# Substitutions in a minibinder against ribosomal protein bL21

The target was large ribosomal subunit protein bL21 from Natranaerobius thermophilus.

Target sequence: MYAVIETGGKQYKVSEGDVLEIEKLSQETEEQVTFDKVLLVKDDENVKVGTPVLEEAQVEGTVLEHGKGEKVTVFKYKPKKNYRRKQGHRQPFSKVKIDKIKLNG

Starting minibinder, 88 residues: GAEEIEAIADAVEEYADGATNLVIKEFGKTIARMSIKYAREGKLKSGSPEALKILANLRQLIRIAKQHPGYDDLIEALEELKEAVEAQ

Co-folded model of the target and the binder:
């Protein structure tokens, strides 16, 4: 079973137990987050698609950490130490574990 | 016949797999796979629950795909699949 959710203007395909990086959330680490914009839920034989949202569906997750994306061309001569913040256009993200996909009829 | 439905559904699956919109991609692949399965099982008779389900899903996906640019080939294949199922 999986769902397609929309958050931060982006779509994500998620299953229970997945860990993914998404657009940064306001919740703190270890807080539960609920994703209400569920666009599709697929079971083995059944697919439900929203018009545009499945209001009876929710995806629950736990925020594991927040961070900023690494730029591809950044030189990392000192990889062992995260001792500074680097100024630049790094994309903020939240790492989230998907705990449960709920489909309430 | 079943061979025609399977051939069109294979094309639908191919076009859907190339979609960047995840709803269109996943819904299209699901419809294609269901159509192939039911065609092979001989379940796509006129008025059957399986045929009605496929047709309802096809109409919904065509509507969704028309709301986004770049899906003309998929929409054409979906319309052909719909006609082939209706002809059963």
């Amino acid at each position: 079973m999986y769902a397609v959710i929309e958050t931060g203007g982006k779509q994500y395909k998620v299953s229970e137990g997945d860990v993914l990086e998404i657009e940064k959330l306001s919740q703190e680490t270890e807080e539960q987050v609920t994703f209400d914009k569920v666009l599709l839920v697929k079971d083995d034989e059944n697919v439900k698609v929203g018009t545009p949202v499945l209001e009876e569906a929710q995806v629950e997750g736990t925020v594991l950490e927040h961070g900023k994306g690494e730029k591809v061309t950044v030189f990392k001569y000192k990889p062992k130490k995260n001792y500074r913040r680097k100024q630049g256009h790094r994309q903020p993200f939240s790492k989230v574990k998907i705990d449960k996909i709920k489909l309430n009829g | 016949g079943a061979e025609e439905i399977e051939a069109i559904a294979d094309a639908v699956e191919e076009y859907a797999d190339g979609a960047t919109n995840l709803v269109i991609k996943e819904f299209g692949k699901t419809i294609a796979r269901m159509s192939i399965k039911y065609a092979r099982e001989g379940k796509l008779k006129s008025g059957s629950p399986e045929a009605l389900k496929i047709l309802a899903n096809l109409r919904q996906l065509i509507r969704i795909a028309k709301q986004h640019p770049g899906y003309d080939d998929l929409i054409e294949a979906l319309e052909e699949l719909k006609e082939a199922v209706e002809a059963q």

Every verdict on binding here came from computation, as did every structure; nothing was measured.

## Trial 1: Q60W

Q60, on binder helix 3, hydrogen-bonded to the backbone of target V49. The binder was altered by Q60W, and its predicted grip stayed as it was. The tryptophan lay against target V49 and T51, so new packing may have offset the lost hydrogen bond. The starting design remained the current lead.

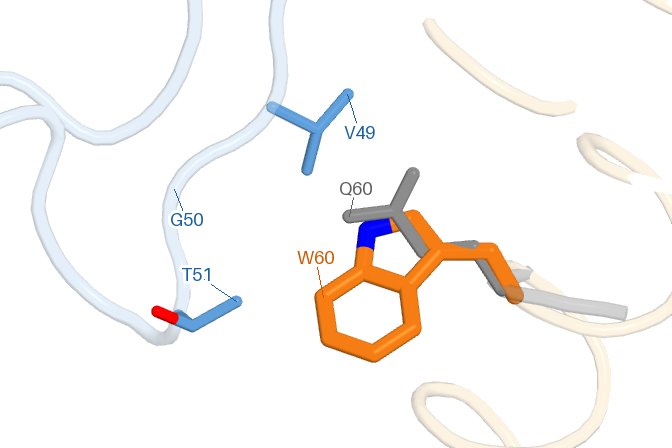
Q60W beside target V49, G50 and T51, with the old side chain gray, the new one orange and target residues blue. Only one of the repeated predictions is pictured each time, with dashes for its possible hydrogen bonds; a bond that most other predictions lack is treated as absent in the text.

## Trial 2: E3S

E3, on binder helix 1, made no lasting contact with the target. The short version for E3S: likely no change in binding. The serine was equally uninvolved, and although binder Y38 gained a hydrogen bond to target E45, the substitution was dropped.

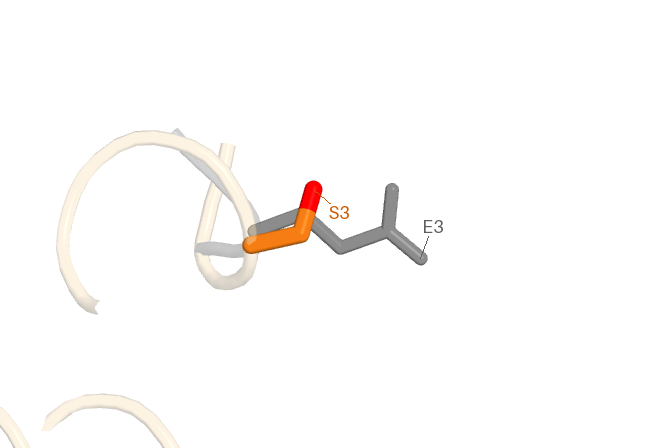
E3S, with no target residue near enough to draw.

## Trial 3: K37R

K37, on binder helix 2, only grazed target E45. For binding, K37R presumably left the design on par with the current lead. The arginine found no stable partner. Binder V23 picked up target L40, while binder T30 lost target V47 and binder Q60 lost its hydrogen bond. The lysine stayed.

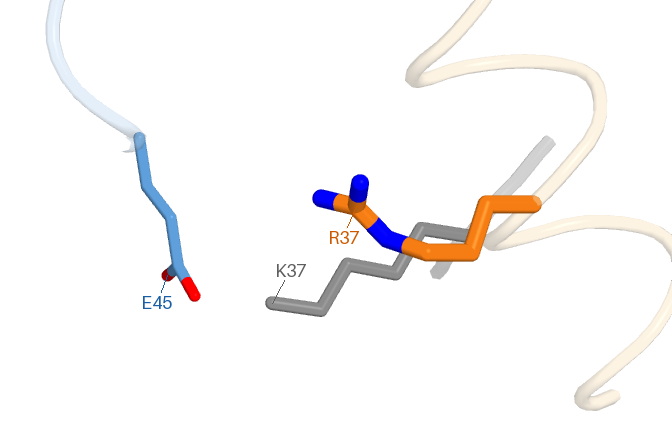
K37R near target E45.

## Trial 4: T30S

T30, on binder helix 2, rested against target K42 and V47. For the T30S variant, the predicted strength of binding shrank. Serine kept K42 but not V47; elsewhere, binder Q60 lost its hydrogen bond and binder Y38 gained one to target E45. Threonine's methyl group probably supplied useful nonpolar contact with the valine, and T30 was retained.

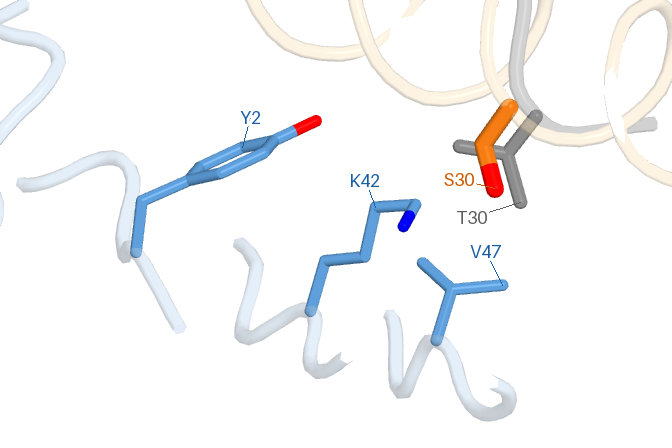
T30S among target Y2, K42 and V47.

## Trial 5: L22F, V23I, E26A and N57W

On binder helix 2, L22 nestled against target V4, Q11 and Y12, with a backbone hydrogen bond to Q11, and V23 met target L39. Binder E26 lay against target Y2 and K13, hydrogen-bonding to the first and forming a salt bridge with the second. On helix 3, N57 just brushed target V47. With L22F, V23I, E26A and N57W applied, predicted binding was greatly reduced.

The variant could not be placed reliably on the target, leaving no new contacts to interpret. Losing the glutamate's polar interactions or crowding position 22 could each have hurt, but this trial could not apportion blame. All four were discarded.

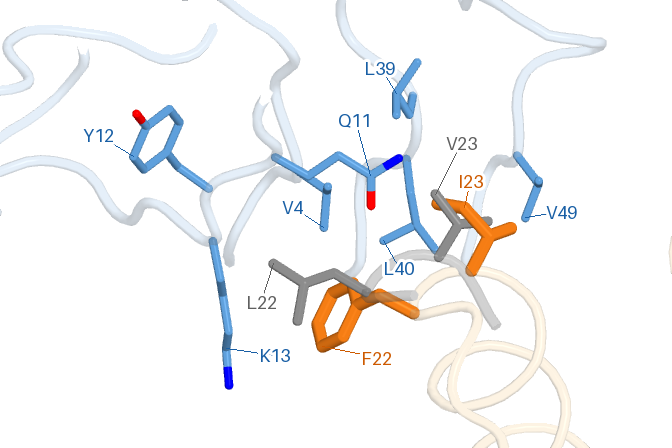
L22F and V23I with target V4, Q11, Y12, K13, L39, L40 and V49.

## Trial 6: N57H

Binder N57, on helix 3, had only a glancing contact with target V47. If N57H was introduced, the prediction ran, binding would improve. The histidine settled against V47, and its ring probably covered more of this hydrophobic strand residue than the small amide had. This variant became the current lead.

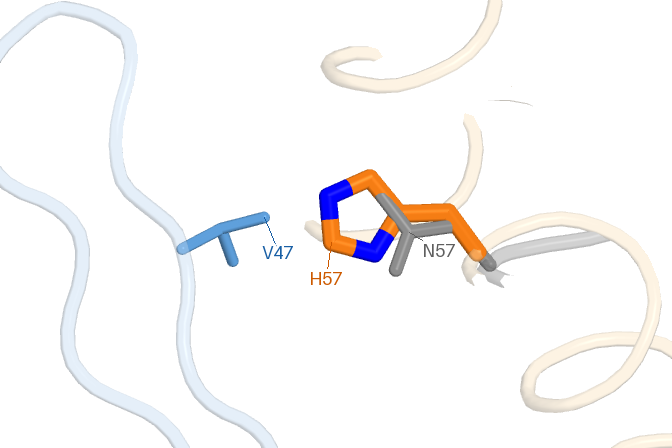
N57H beside target V47.

## Trial 7: T30I

Binder T30 still touched target K42 and V47. The binder was altered by T30I, and its modelled grip was thereby tightened slightly. Isoleucine kept the same partners, so any benefit may have come from a more nonpolar surface against the valine and the lysine's aliphatic stem. I30 joined H57 in the current lead.

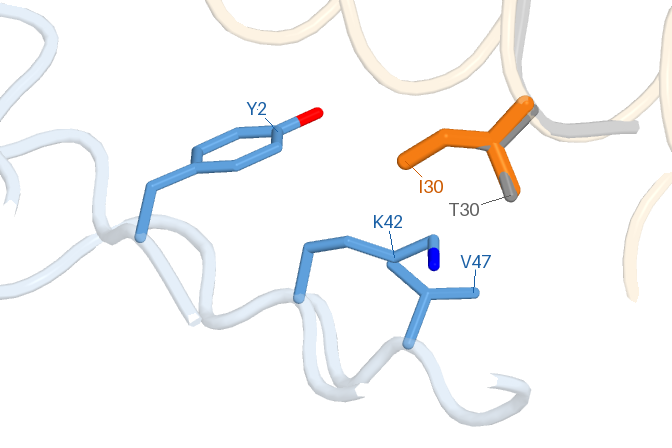
T30I among target Y2, K42 and V47.

## Trial 8: I30T, K43R, L52I and L58I

Binder I30 contacted target K42 and V47, whereas the binder's loop residue K43 and helix 3 residues L52 and L58 had no persistent target partners. The short version for I30T, K43R, L52I and L58I together: likely unchanged binding.

Threonine held both contacts, the other three stayed out of the interface, and binder Y38 gained a hydrogen bond to target E45. This fitted a small difference between threonine and isoleucine. None was carried forward.

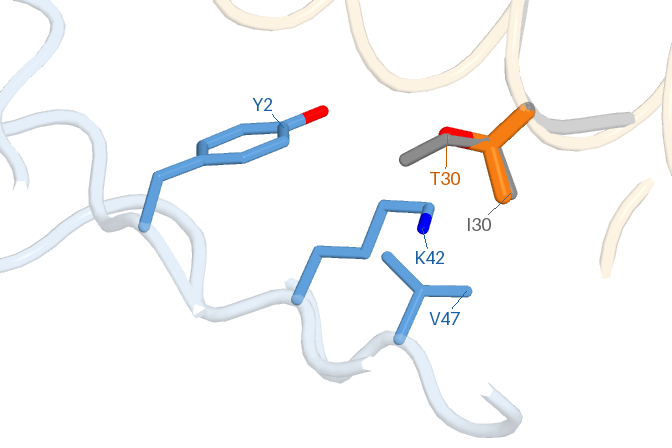
I30T with target Y2, K42 and V47.

## Trial 9: I36R, L52K, H57K and H68R

Binder H57 leaned on target V47, while binder I36 (helix 2), L52 (helix 3) and H68 (a loop) had no regular target contact. In binding terms, I36R, L52K, H57K and H68R presumably made a design about equal to the current lead.

K57 still reached V47, plausibly through its methylene chain, and the other new residues did not engage. Binder K53 lost a hydrogen bond to the backbone of target E45. The added positive charge brought no evident net benefit, and the set was dropped.

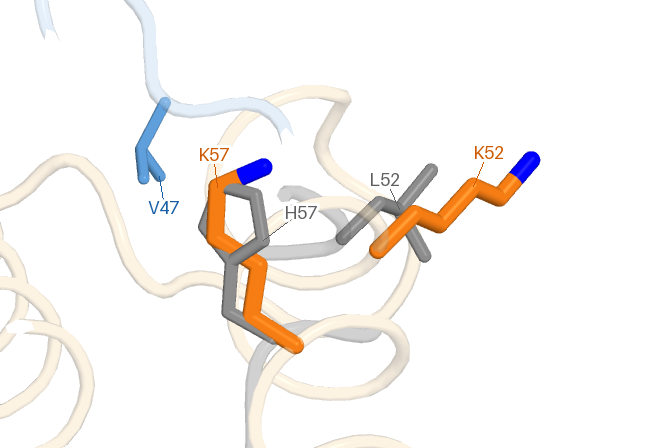
H57K and L52K, with target V47.

## Trial 10: L22F

Binder L22, on helix 2, fitted against the target's strand residues V4, Q11 and Y12. For the L22F variant, the computed strength of binding fell sharply. Phenylalanine kept V4, Q11 and the backbone hydrogen bond but lost Y12, and binder E26 no longer lay against target Y2.

The rigid ring probably fitted poorly where leucine had, disturbing the next helical turn as well. It may also have contributed to the result of trial 5. The leucine stayed.

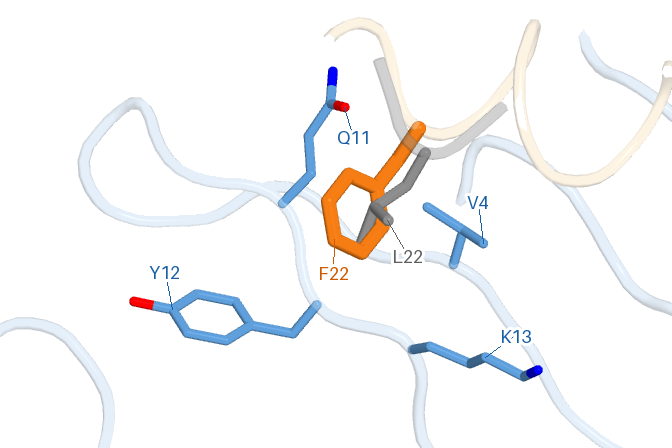
L22F against target V4, Q11, Y12 and K13.

## Trial 11: M34L, Y38W, K45A and E80R

On binder helix 2, M34 skimmed target E45. Binder Y38 (helix 2), K45 (a loop) and E80 (helix 4) had no consistent target contact. With M34L, Y38W, K45A and E80R applied, binding was presumably enhanced.

L34 now sat against target E45 and W38 touched it lightly, while A45 and R80 stayed clear. Closer packing around that loop glutamate was one possible reason, though no substitution could be credited alone. All four entered the current lead.

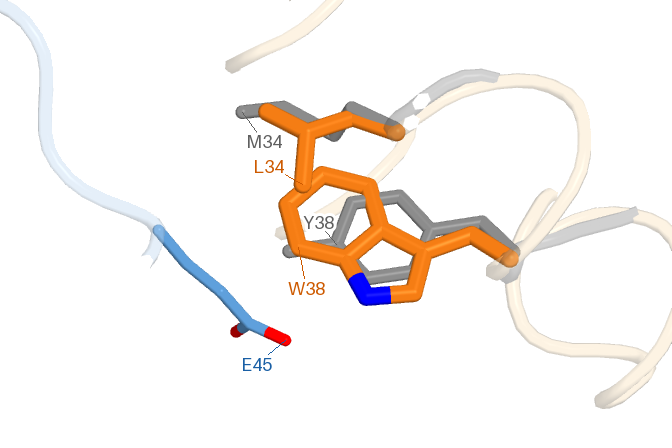
M34L and Y38W near target E45.

## Trial 12: I30T

In the current lead, binder I30 still bore against target K42 and V47. If I30T was introduced by itself, binding was expected to stay about the same. Threonine preserved both contacts, suggesting that either beta-branched residue sufficed and that isoleucine's earlier edge was marginal. I30 was kept.

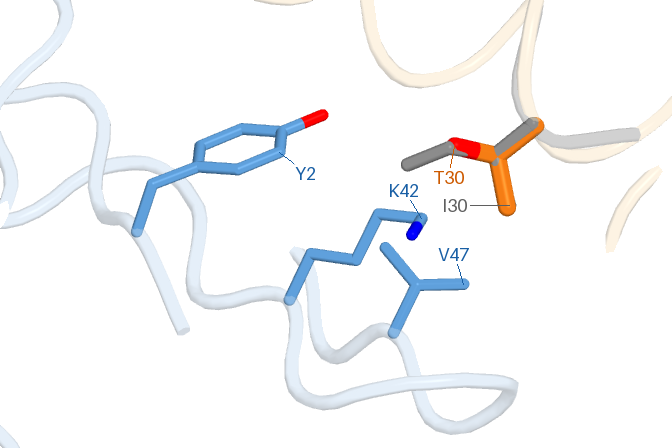
I30T beside target Y2, K42 and V47.

## Trial 13: H57W

Binder H57, on helix 3, covered target V47. The binder was altered by H57W, which left its predicted grip much as before. Tryptophan contacted target N46 as well as V47, and binder W38 closed in on target E45. The contacts did not explain why this gave no gain; perhaps covering V47 was what mattered. The histidine stayed.

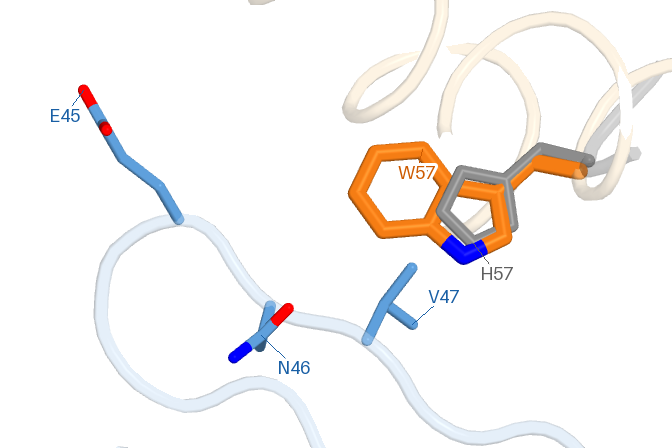
H57W with target E45, N46 and V47.

## Trial 14: T20P

T20, in a binder loop, made only faint contact with target Q11. For binding, T20P presumably left the design level with the current lead. Proline had no sustained target contact, suggesting that the threonine's had been dispensable. The substitution was not adopted.

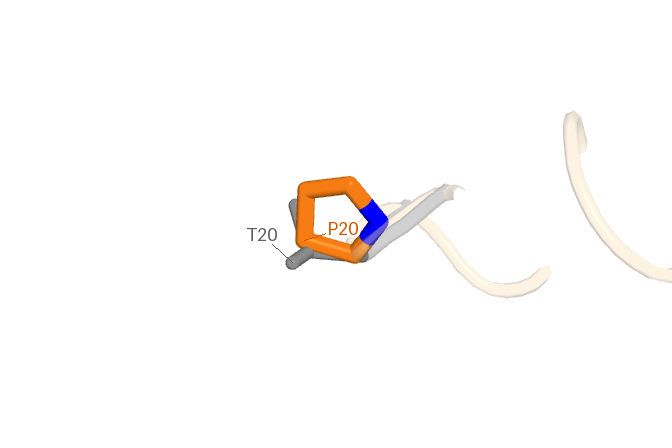
T20P, with no target residue close enough to show.

## The final design

The best design overall came from trial 11 and carried T30I, M34L, Y38W, K45A, N57H and E80R. It was predicted to bind far better than the start, with a confidently modelled interface.

Final sequence: GAEEIEAIADAVEEYADGATNLVIKEFGKIIARLSIKWAREGKLASGSPEALKILAHLRQLIRIAKQHPGYDDLIEALERLKEAVEAQ

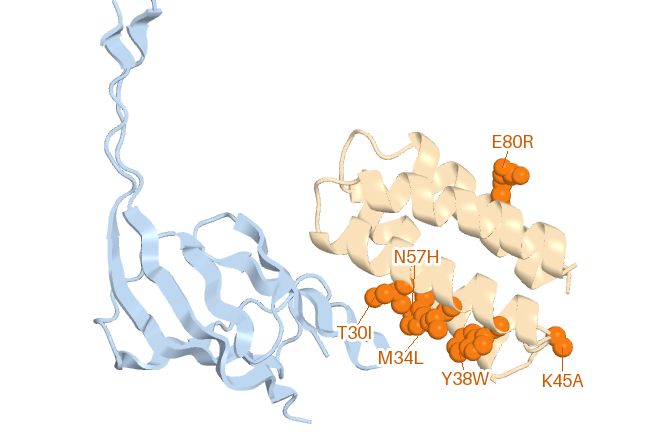
The final complex, with the target pale blue, the binder pale orange and side chains that differ from the start as orange spheres.

## What this target wants from a binder

The predictions favored an interface carried by binder helices 2 and 3. On helix 2, that meant leucine at 22 against target V4, Q11 and Y12, and glutamate at 26 pairing with target Y2 and K13. Binder V23 and F27 supplied hydrophobic contact with target L39, V47 and V49, although positions 23, 26 and 27 were never varied alone.

Around target V47, the predictions favored isoleucine or threonine at binder position 30 and a side chain larger than asparagine at 57, where histidine was enough. Target E45 was met by binder L34 and a salt bridge from K37, while binder K53 and Q60 hydrogen-bonded along the target's E45 to V49 stretch.

Added bulk at 60 and extra positive charge away from the interface brought no predicted gain. The choices to avoid were serine at binder position 30 and, above all, phenylalanine at 22.